# An antibody Fv against a nucleotidyl transferase domain

The target was a polymerase nucleotidyl transferase domain-containing protein, possibly a single domain of it. The site was a mostly helical surface where lysines and an arginine lay among hydrophobic side chains.

Target sequence: MTSDIGQIKTKVYPVFKKYRVSKSAVFGSIARGEAKKNSDIDILVQLPADSSLLDLIALKIELEKKLGKNVDLLTYKSISPLLKATVLKDQIPLL

Starting Fv: VH: QVQLVQSGAEVKKPGASVKVSCKASGYTFTDYVMNWVRQATGQGLEWMGWMYPERGNTGYAQKFQGRVTMTRNTSISTAYMELSSLRSEDTAVYYCAREPDDDSDEPQLGLEVWGQGTTVTVSS VL: QSVLTQPPSVSAAPGQKVTISCSGSSSNIGDYGAYWYQQLPGTAPKLLIYSNNKRPSGIPDRFSGSKSGTSATLGITGLQTGDEADYYCGTPEDSPGLADVFGGGTKLTVL

The two are predicted to dock like this:
């Protein structure tokens, strides 16, 4: 299980270069060690300030392709206020 | 056939700049990150940075931040590395190297395709 | 001050086996695994092993790799004089720049 984060890092690293991701983490069930076989992967990213919604959608698609799983992709700005403290506390850095 | 062909050897004086070119062929140049690595005589490999041709964005090793600029011309599939304020310690062979193919079976990091190297000599 | 530590040299007789170690940390080999490069005299480096233990096409199976925790090992069996080269381990490092790092290199002599 400890290599799951390393495998994710390895697969997403090239995509992060391409989209200029400056900061990233996993959160949710993977970060808590509770992931099931078919769980979505919850990923936080920091993108350049001039990034568009289309850039975010393109990034999500590329990450899903690399990881072979559904990706729930959020920016740090878009974390629900209700969940923000928990997400930031439990996150495991990718970048 | 995937190939990286670099510009010829350069001799420079201290304080000058050098710009090494790396012409790519046999693949879609804009799809792959290009890296630059140097090697001083009798020394190990030293990673300098990467450049993504599609967007022109870069990541530089801290040692070279402020002295290196990595660019490209996508119309001729060519990457460039420019190093300024040259010193004798910058005497080295400079390589361009491309990231691996995007194979979904196994994540591949590392440097799969290498140019032949460009010798840069800095002497007074 | 290499992040990845390799012995500076190793030697063995033709036909023998040699191993080359690469020590790293959780933030590099631990997370990303190890890659190995062969550099024959006067040539550019060549990818020899990727993803700890995989060989690119054209690399004979007497070259092998493994990883244990934060360390990696390159194994070469049936040594030939043509294997005399410098061998480098490499891996990504956690960093805002998405850096790559290399070991200091190991010179293999076949005596």
């Amino acid at each position: 299980m400890t290599s799951d984060i390393g495998q994710i890092k390895t697969k997403v690293y090239p995509v992060f270069k391409k989209y200029r991701v400056s900061k990233s983490a996993v959160f949710g069930s993977i970060a808590r060690g509770e992931a099931k076989k078919n769980s979505d992967i919850d990923i936080l990213v920091q993108l350049p300030a001039d990034s568009s919604l289309l850039d975010l959608i393109a990034l999500k698609i590329e990450l899903e392709k690399k990881l072979g799983k559904n990706v729930d992709l959020l920016t740090y700005k878009s974390i629900s206020p209700l969940l923000k403290a928990t997400v930031l506390k439990d996150q495991i850095p990718l970048l | 056939q995937v190939q990286l062909v670099q510009s010829g050897a350069e001799v420079k004086k201290p304080g000058a700049s050098v710009k090494v070119s790396c012409k790519a062929s046999g693949y879609t140049f804009t799809d792959y990150v290009m890296n630059w690595v140097r090697q001083a005589t009798g020394q190990g490999l030293e990673w300098m940075g990467w450049m993504y041709p599609e967007r022109g964005n870069t990541g530089y090793a801290q040692k070279f931040q402020g002295r290196v600029t990595m660019t490209r011309n996508t119309s001729i599939s060519t990457a460039y590395m420019e190093l300024s304020s040259l010193r004798s310690e910058d005497t080295a062979v400079y390589y361009c190297a491309r990231e691996p193919d995007d194979d979904s079976d196994e994540p591949q990091l590392g440097l799969e395709v290498w140019g032949q190297g460009t010798t840069v000599t800095v002497s007074s | 001050q290499s992040v990845l530590t390799q012995p500076p040299s190793v030697s063995a007789a033709p036909g023998q086996k040699v191993t080359i170690s690469c020590s790293g940390s959780s933030s590099n080999i631990g997370d990303y695994g190890a890659y190995w490069y062969q550099q024959l005299p006067g040539t550019a480096p060549k990818l020899l092993i990727y993803s700890n233990n995989k060989r690119p096409s054209g690399i004979p199976d007497r070259f092998s790799g493994s990883k244990s925790g934060t360390s990696a090992t390159l194994g070469i069996t049936g040594l030939q004089t043509g294997d005399e080269a410098d061998y480098y381990c490499g891996t990504p490092e956690d960093s805002p720049g998405l850096a790559d790092v290399f070991g200091g290199g190991t010179k293999l002599t076949v005596l």

Every structure and binding outcome here was a prediction from a modelled interface, not a measurement. Binder residues carry H: (heavy) or L: (light) and are numbered sequentially along each chain; unprefixed residues are the target's. Each candidate was built on, and compared with, the best design so far, the incumbent.

## CDR-L3 beside Lys9 and Tyr13

The first candidate changed L:aspartate 94 to tryptophan, replacing a salt-bridge partner of Lys9. Incorporating this mutation was predicted to reduce affinity sharply. No reliable pose emerged, but lost charge pairing and added bulk were both plausible causes.

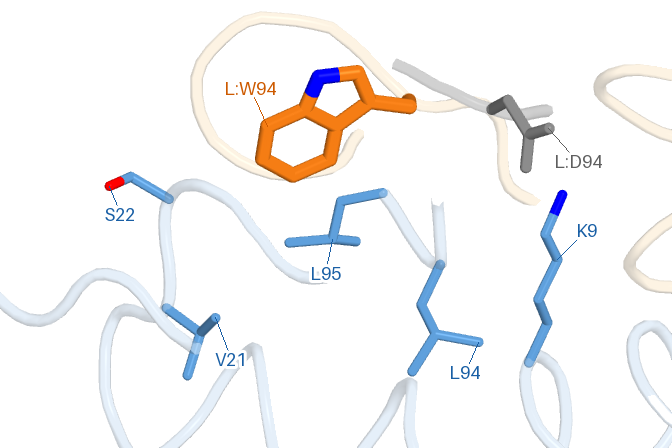
L:aspartate 94 to tryptophan near Lys9, Leu94 and Leu95, with the old side chain gray, the new one orange and target residues blue. Only one of the repeated predictions is pictured each time, with dashes for its possible hydrogen bonds; a bond that most other predictions lack is treated as absent in the text.

Next came L:glutamate 93 to aspartate with L:alanine 99 to valine. The glutamate had grazed Tyr13, and the alanine had made a backbone hydrogen bond to it. Computationally, this candidate bound more favorably and became the incumbent. Both contacts persisted, while L:Leu98 lost its backbone hydrogen bond to Tyr13, so the contacts did not explain the gain.

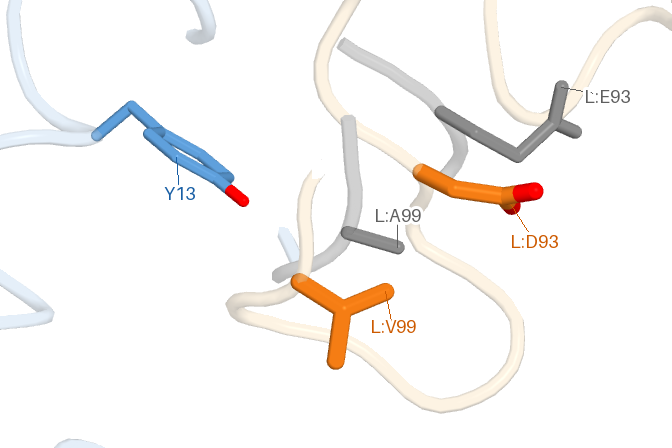
L:alanine 99 to valine and L:glutamate 93 to aspartate beside Tyr13.

## The central helix, Thr10 to Lys18

One candidate combined H:tyrosine 52 to leucine in CDR-H2 with H:glutamate 99 to aspartate in CDR-H3. The tyrosine had rested against Lys18, and the glutamate had brushed Pro14 and Lys18. For this variant, predicted affinity fell steeply. The complex could not be modelled confidently; the shorter side chains may have failed to reach the helix.

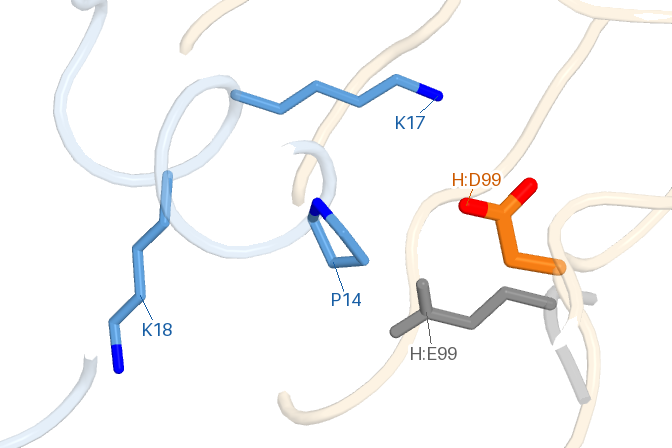
H:glutamate 99 to aspartate near Pro14, Lys17 and Lys18.

L:tyrosine 32 to phenylalanine in CDR-L1 accompanied L:leucine 98 to alanine in CDR-L3. The tyrosine had covered Lys9, Thr10 and Tyr13, and the leucine had nestled among Tyr13, Phe16, Lys17 and Leu95. Introduced together, they were a major setback for predicted binding. No dependable pose resulted. Alanine probably left a hydrophobic patch unfilled, although the missing hydroxyl could also have mattered.

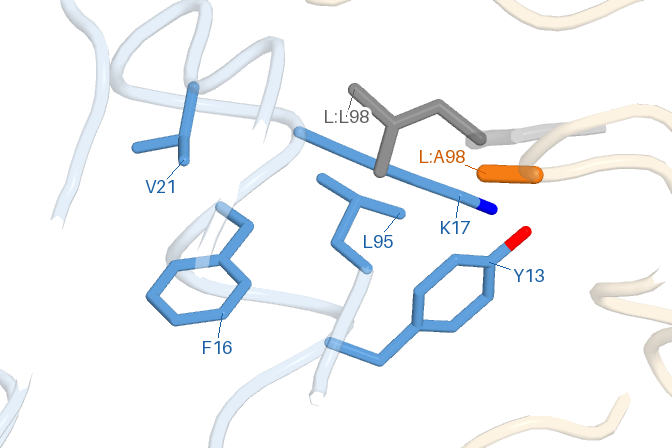
L:leucine 98 to alanine among Tyr13, Phe16, Lys17 and Leu95.

H:leucine 109 to phenylalanine enlarged a CDR-H3 residue lying against Thr10, Tyr13 and Pro14. Judged against the incumbent, it conferred diminished binding in the model. The ring kept those neighbors, H:Asp102 gained a salt bridge to Lys18 and a backbone hydrogen bond to Lys66, and L:Leu98 recovered its bond to Tyr13. These gains left the decline unexplained; perhaps the flat ring fitted less well.

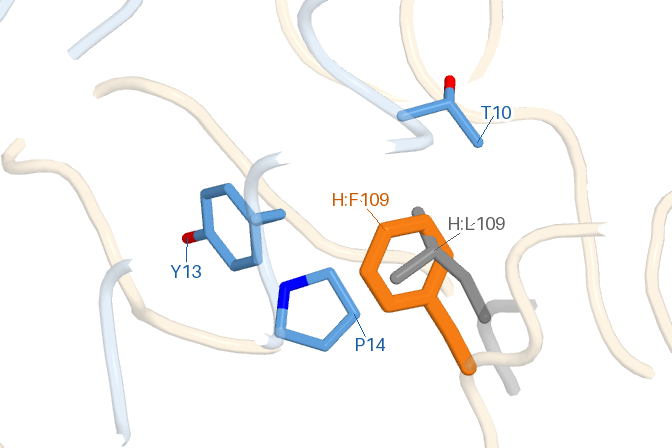
H:leucine 109 to phenylalanine against Thr10, Tyr13 and Pro14.

In CDR-L3, L:glycine 97 to aspartate came with L:leucine 98 to threonine. The glycine had only skimmed Leu95, beside the leucine's hydrophobic patch. Incorporating both was predicted to reduce affinity greatly, and no trustworthy pose was found. As with alanine, a smaller residue at L:98 may have left the patch uncovered, though replacing a flexible glycine could also have distorted the loop.

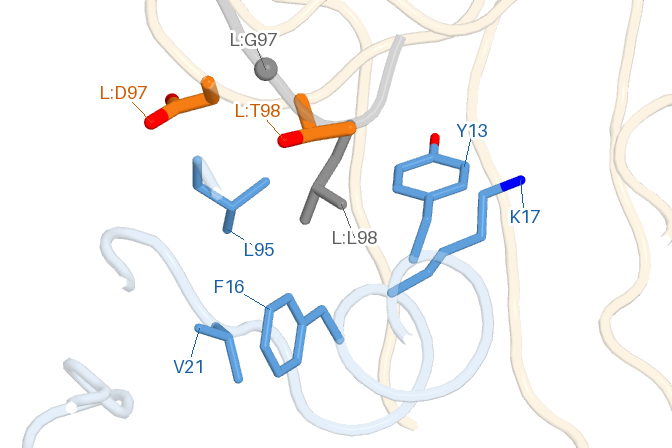
L:leucine 98 to threonine and L:glycine 97 to aspartate near Tyr13, Phe16, Lys17 and Leu95.

## The helix end and the Arg20 loop

H:asparagine 35 to aspartate in CDR-H1 was paired with H:asparagine 57 to glutamine in CDR-H2. The former had lightly touched Lys17; the latter had hydrogen-bonded to the Lys17 backbone and leaned on Arg20. Computationally, the candidate bound comparably to the incumbent and was not kept. H:Asp35 made no steady contact, while H:Gln57 stayed on Arg20 and bonded to the Lys18 backbone, apparently an even exchange. H:Asp102 traded its Lys66 salt bridge for a backbone hydrogen bond and approached the like-charged Glu62.

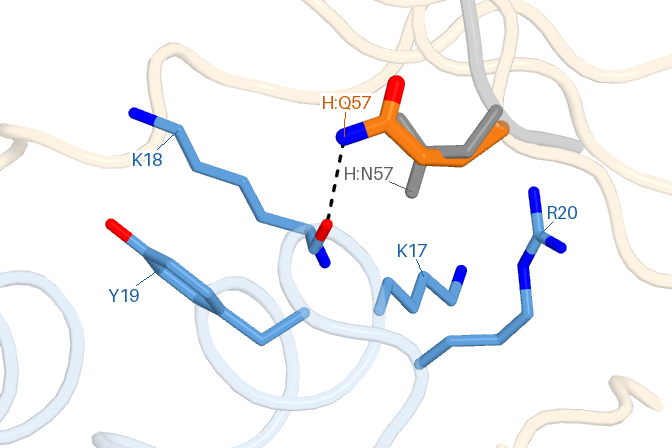
H:asparagine 57 to glutamine near Lys17, Lys18 and Arg20.

H:asparagine 57 to tyrosine replaced the same partner of Lys17 and Arg20. For this variant, predicted affinity rose, making it the incumbent. The tyrosine lay against Arg20 without the backbone hydrogen bond, and L:Tyr32 lost contact with Thr10. An aromatic face can suit arginine's flat, charged group, which may have helped in this background.

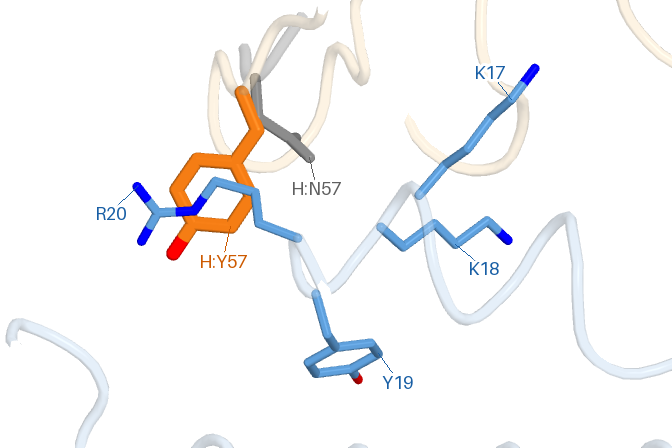
H:asparagine 57 to tyrosine near Lys17, Tyr19 and Arg20.

H:arginine 55 to tyrosine in CDR-H2 came with L:proline 92 to valine in CDR-L3. The arginine had formed a salt bridge with the target's Asp55, and the proline had pressed against Tyr13. In this binder, the pair was a severe setback for computed binding. With no credible pose, the cause remained uncertain: a lost charge pair, a loosened loop, or both.

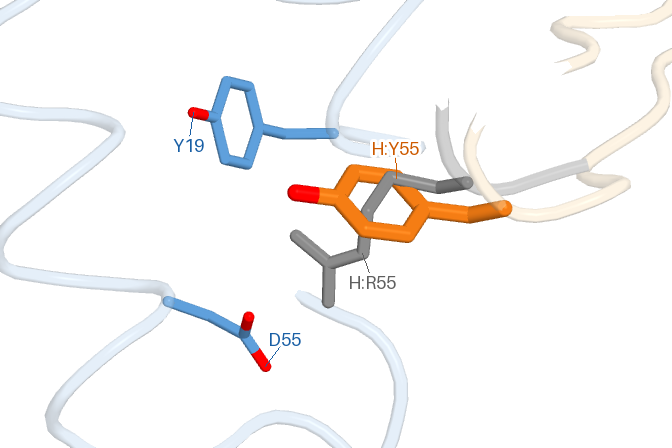
H:arginine 55 to tyrosine near the target's Tyr19 and Asp55.

H:aspartate 31 to isoleucine altered a CDR-H1 residue with a backbone hydrogen bond to Lys18. Against the incumbent, it conferred essentially no change in predicted binding and was set aside. The bond survived, and L:Tyr32 regained Thr10. A main-chain contact presumably depended little on the side chain.

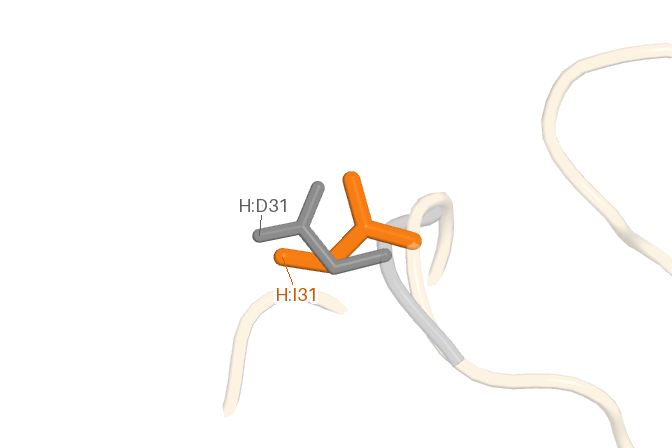
H:aspartate 31 to isoleucine, with no target residue close enough to draw.

## The flanks around Lys18 and Lys9

H:valine 33 to phenylalanine in CDR-H1 joined H:aspartate 102 to tyrosine in CDR-H3. The valine had touched Lys17, and the aspartate had formed a salt bridge with Lys66. Incorporating both was predicted to boost affinity, and this candidate became the incumbent.

H:Phe33 spanned Lys17 and Lys18. H:Tyr102 lay against Pro14, Val15, Lys18 and Glu62, with a hydrogen bond to Glu62 and a backbone one to Lys66. L:Tyr32 regained Thr10, while H:Asp31 lost its bond to Lys18, H:Arg55 its salt bridge and H:Leu109 its Pro14 contact. Broader aromatic packing likely outweighed these losses, though neither mutation was tested alone.

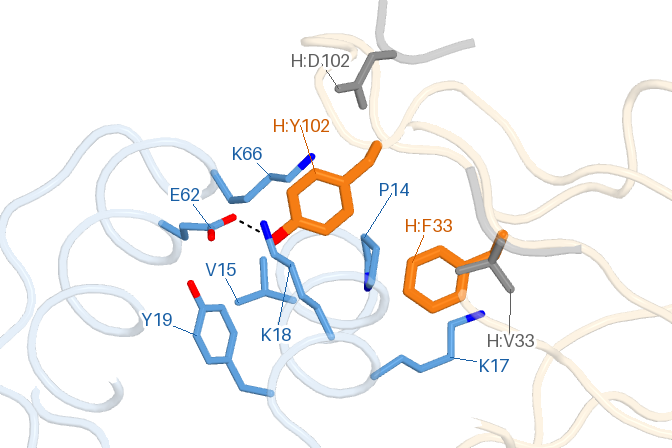
H:aspartate 102 to tyrosine and H:valine 33 to phenylalanine near Pro14, Lys17, Lys18, Glu62 and Lys66, with the old binder laid onto the new pose.

H:proline 107 to threonine in CDR-H3 was combined with L:aspartate 31 to leucine in CDR-L1. The proline had rested on Lys11, and the aspartate had packed and formed a salt bridge with Lys9. Computationally, this candidate bound far less favorably than the incumbent. H:Thr107 touched Thr10 and Lys11, and L:Leu31 touched Gly6 and Lys9. Packing apparently could not replace the charge pair, though losing proline's rigidity may have contributed.

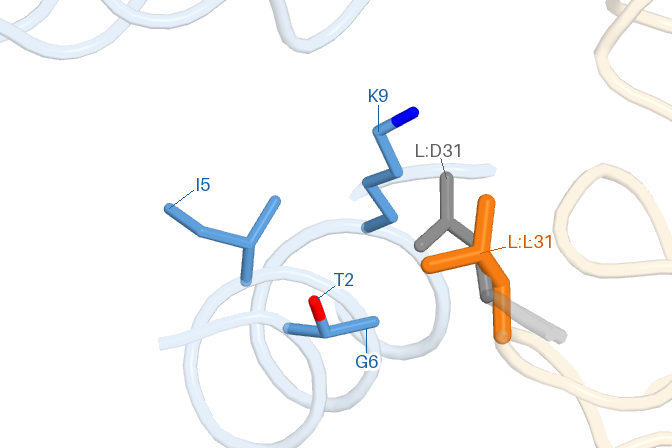
L:aspartate 31 to leucine near Gly6 and Lys9.

H:tyrosine 52 to arginine replaced the CDR-H2 ring lying on Lys18. For this variant, modelled affinity fell. The arginine still packed there and hydrogen-bonded to the lysine's backbone, but brought two positive charges together, a likely penalty on top of losing the ring. Elsewhere, H:Gln108 took over Lys11 from H:Pro107, and H:Leu109 regained Pro14.

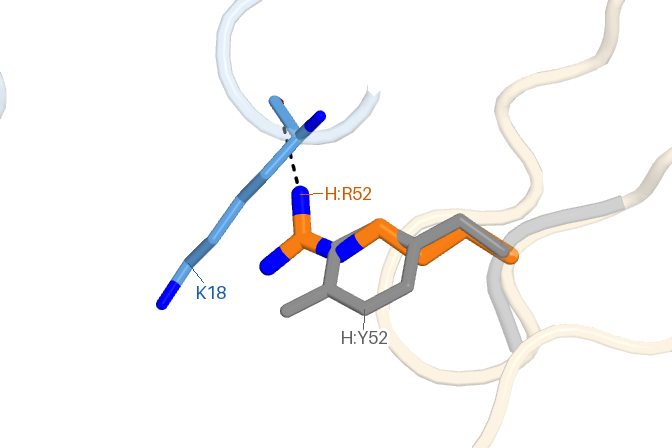
H:tyrosine 52 to arginine beside Lys18.

In CDR-L3, L:aspartate 94 to tyrosine came with L:glycine 97 to leucine. The aspartate had paired with Lys9, and the glycine had grazed Leu95. Introduced together, they were a large setback for predicted binding. L:Tyr94 lay on Leu95, and L:Leu97 found no stable contact. Salt bridges from H:Glu54 to Lys18 and H:Arg55 to Asp55 appeared, and H:Pro107 reached Thr10, without compensating. As with tryptophan at L:94, losing the Lys9 charge pair was a likely cause, though the glycine may also have mattered.

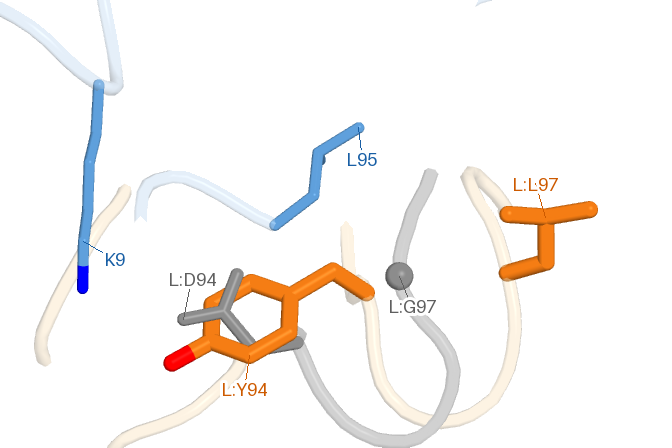
L:aspartate 94 to tyrosine and L:glycine 97 to leucine near Lys9 and Leu95.

H:tyrosine 57 to glutamine removed the CDR-H2 ring resting on Arg20. Judged against the incumbent, it conferred about the same predicted binding and was not adopted. H:Gln57 bonded to the Lys18 backbone, H:Glu54 paired with Lys18, and H:Leu109 regained Pro14. These contacts may have offset the lost packing.

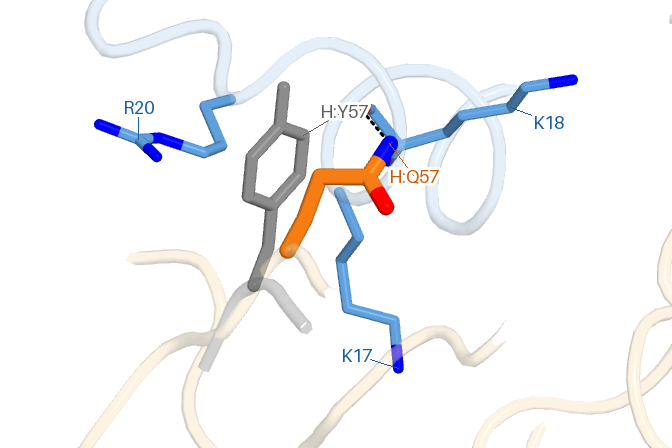
H:tyrosine 57 to glutamine near Lys17, Lys18 and Arg20.

## The whole interface

The best design was the eleventh candidate, predicted to bind far better than the start, with a confidently modelled interface. It had acquired L:Asp93, L:Val99, H:Tyr57, H:Phe33 and H:Tyr102.

Final Fv: VH: QVQLVQSGAEVKKPGASVKVSCKASGYTFTDYFMNWVRQATGQGLEWMGWMYPERGYTGYAQKFQGRVTMTRNTSISTAYMELSSLRSEDTAVYYCAREPDYDSDEPQLGLEVWGQGTTVTVSS VL: QSVLTQPPSVSAAPGQKVTISCSGSSSNIGDYGAYWYQQLPGTAPKLLIYSNNKRPSGIPDRFSGSKSGTSATLGITGLQTGDEADYYCGTPDDSPGLVDVFGGGTKLTVL

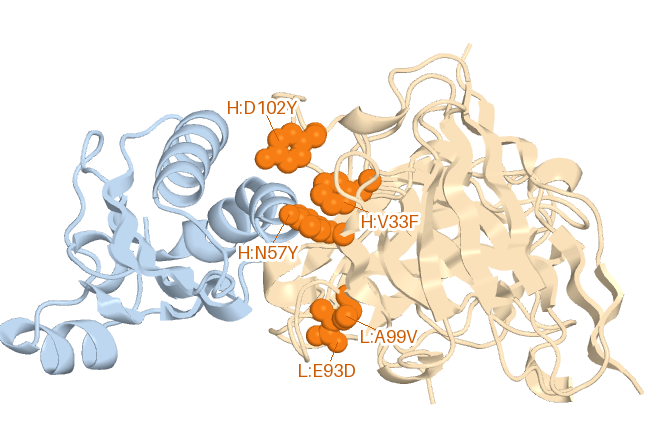
The final complex, with the target pale blue, the binder pale orange and side chains that differ from the start as orange spheres.

The predictions favored acidic side chains at L:31 and L:94 around Lys9, and close packing around Tyr13 from L:Tyr32, L:Pro92, L:Leu98 and H:Leu109, supported by the L:Asp93 and L:Val99 pair. Around Lys17 and Lys18, they favored aromatic rings at H:33, H:52 and H:102, alongside H:Trp50 and a salt bridge from H:Glu99 to Lys17. H:57 accepted tyrosine or glutamine, and H:31 tolerated isoleucine.

They disfavored tryptophan at L:94, phenylalanine at H:109 and arginine at H:52. On the less direct evidence of paired mutations, they also argued against removing the L:31 charge, shrinking L:Leu98 or H:Glu99, and replacing L:Gly97 or the interface prolines.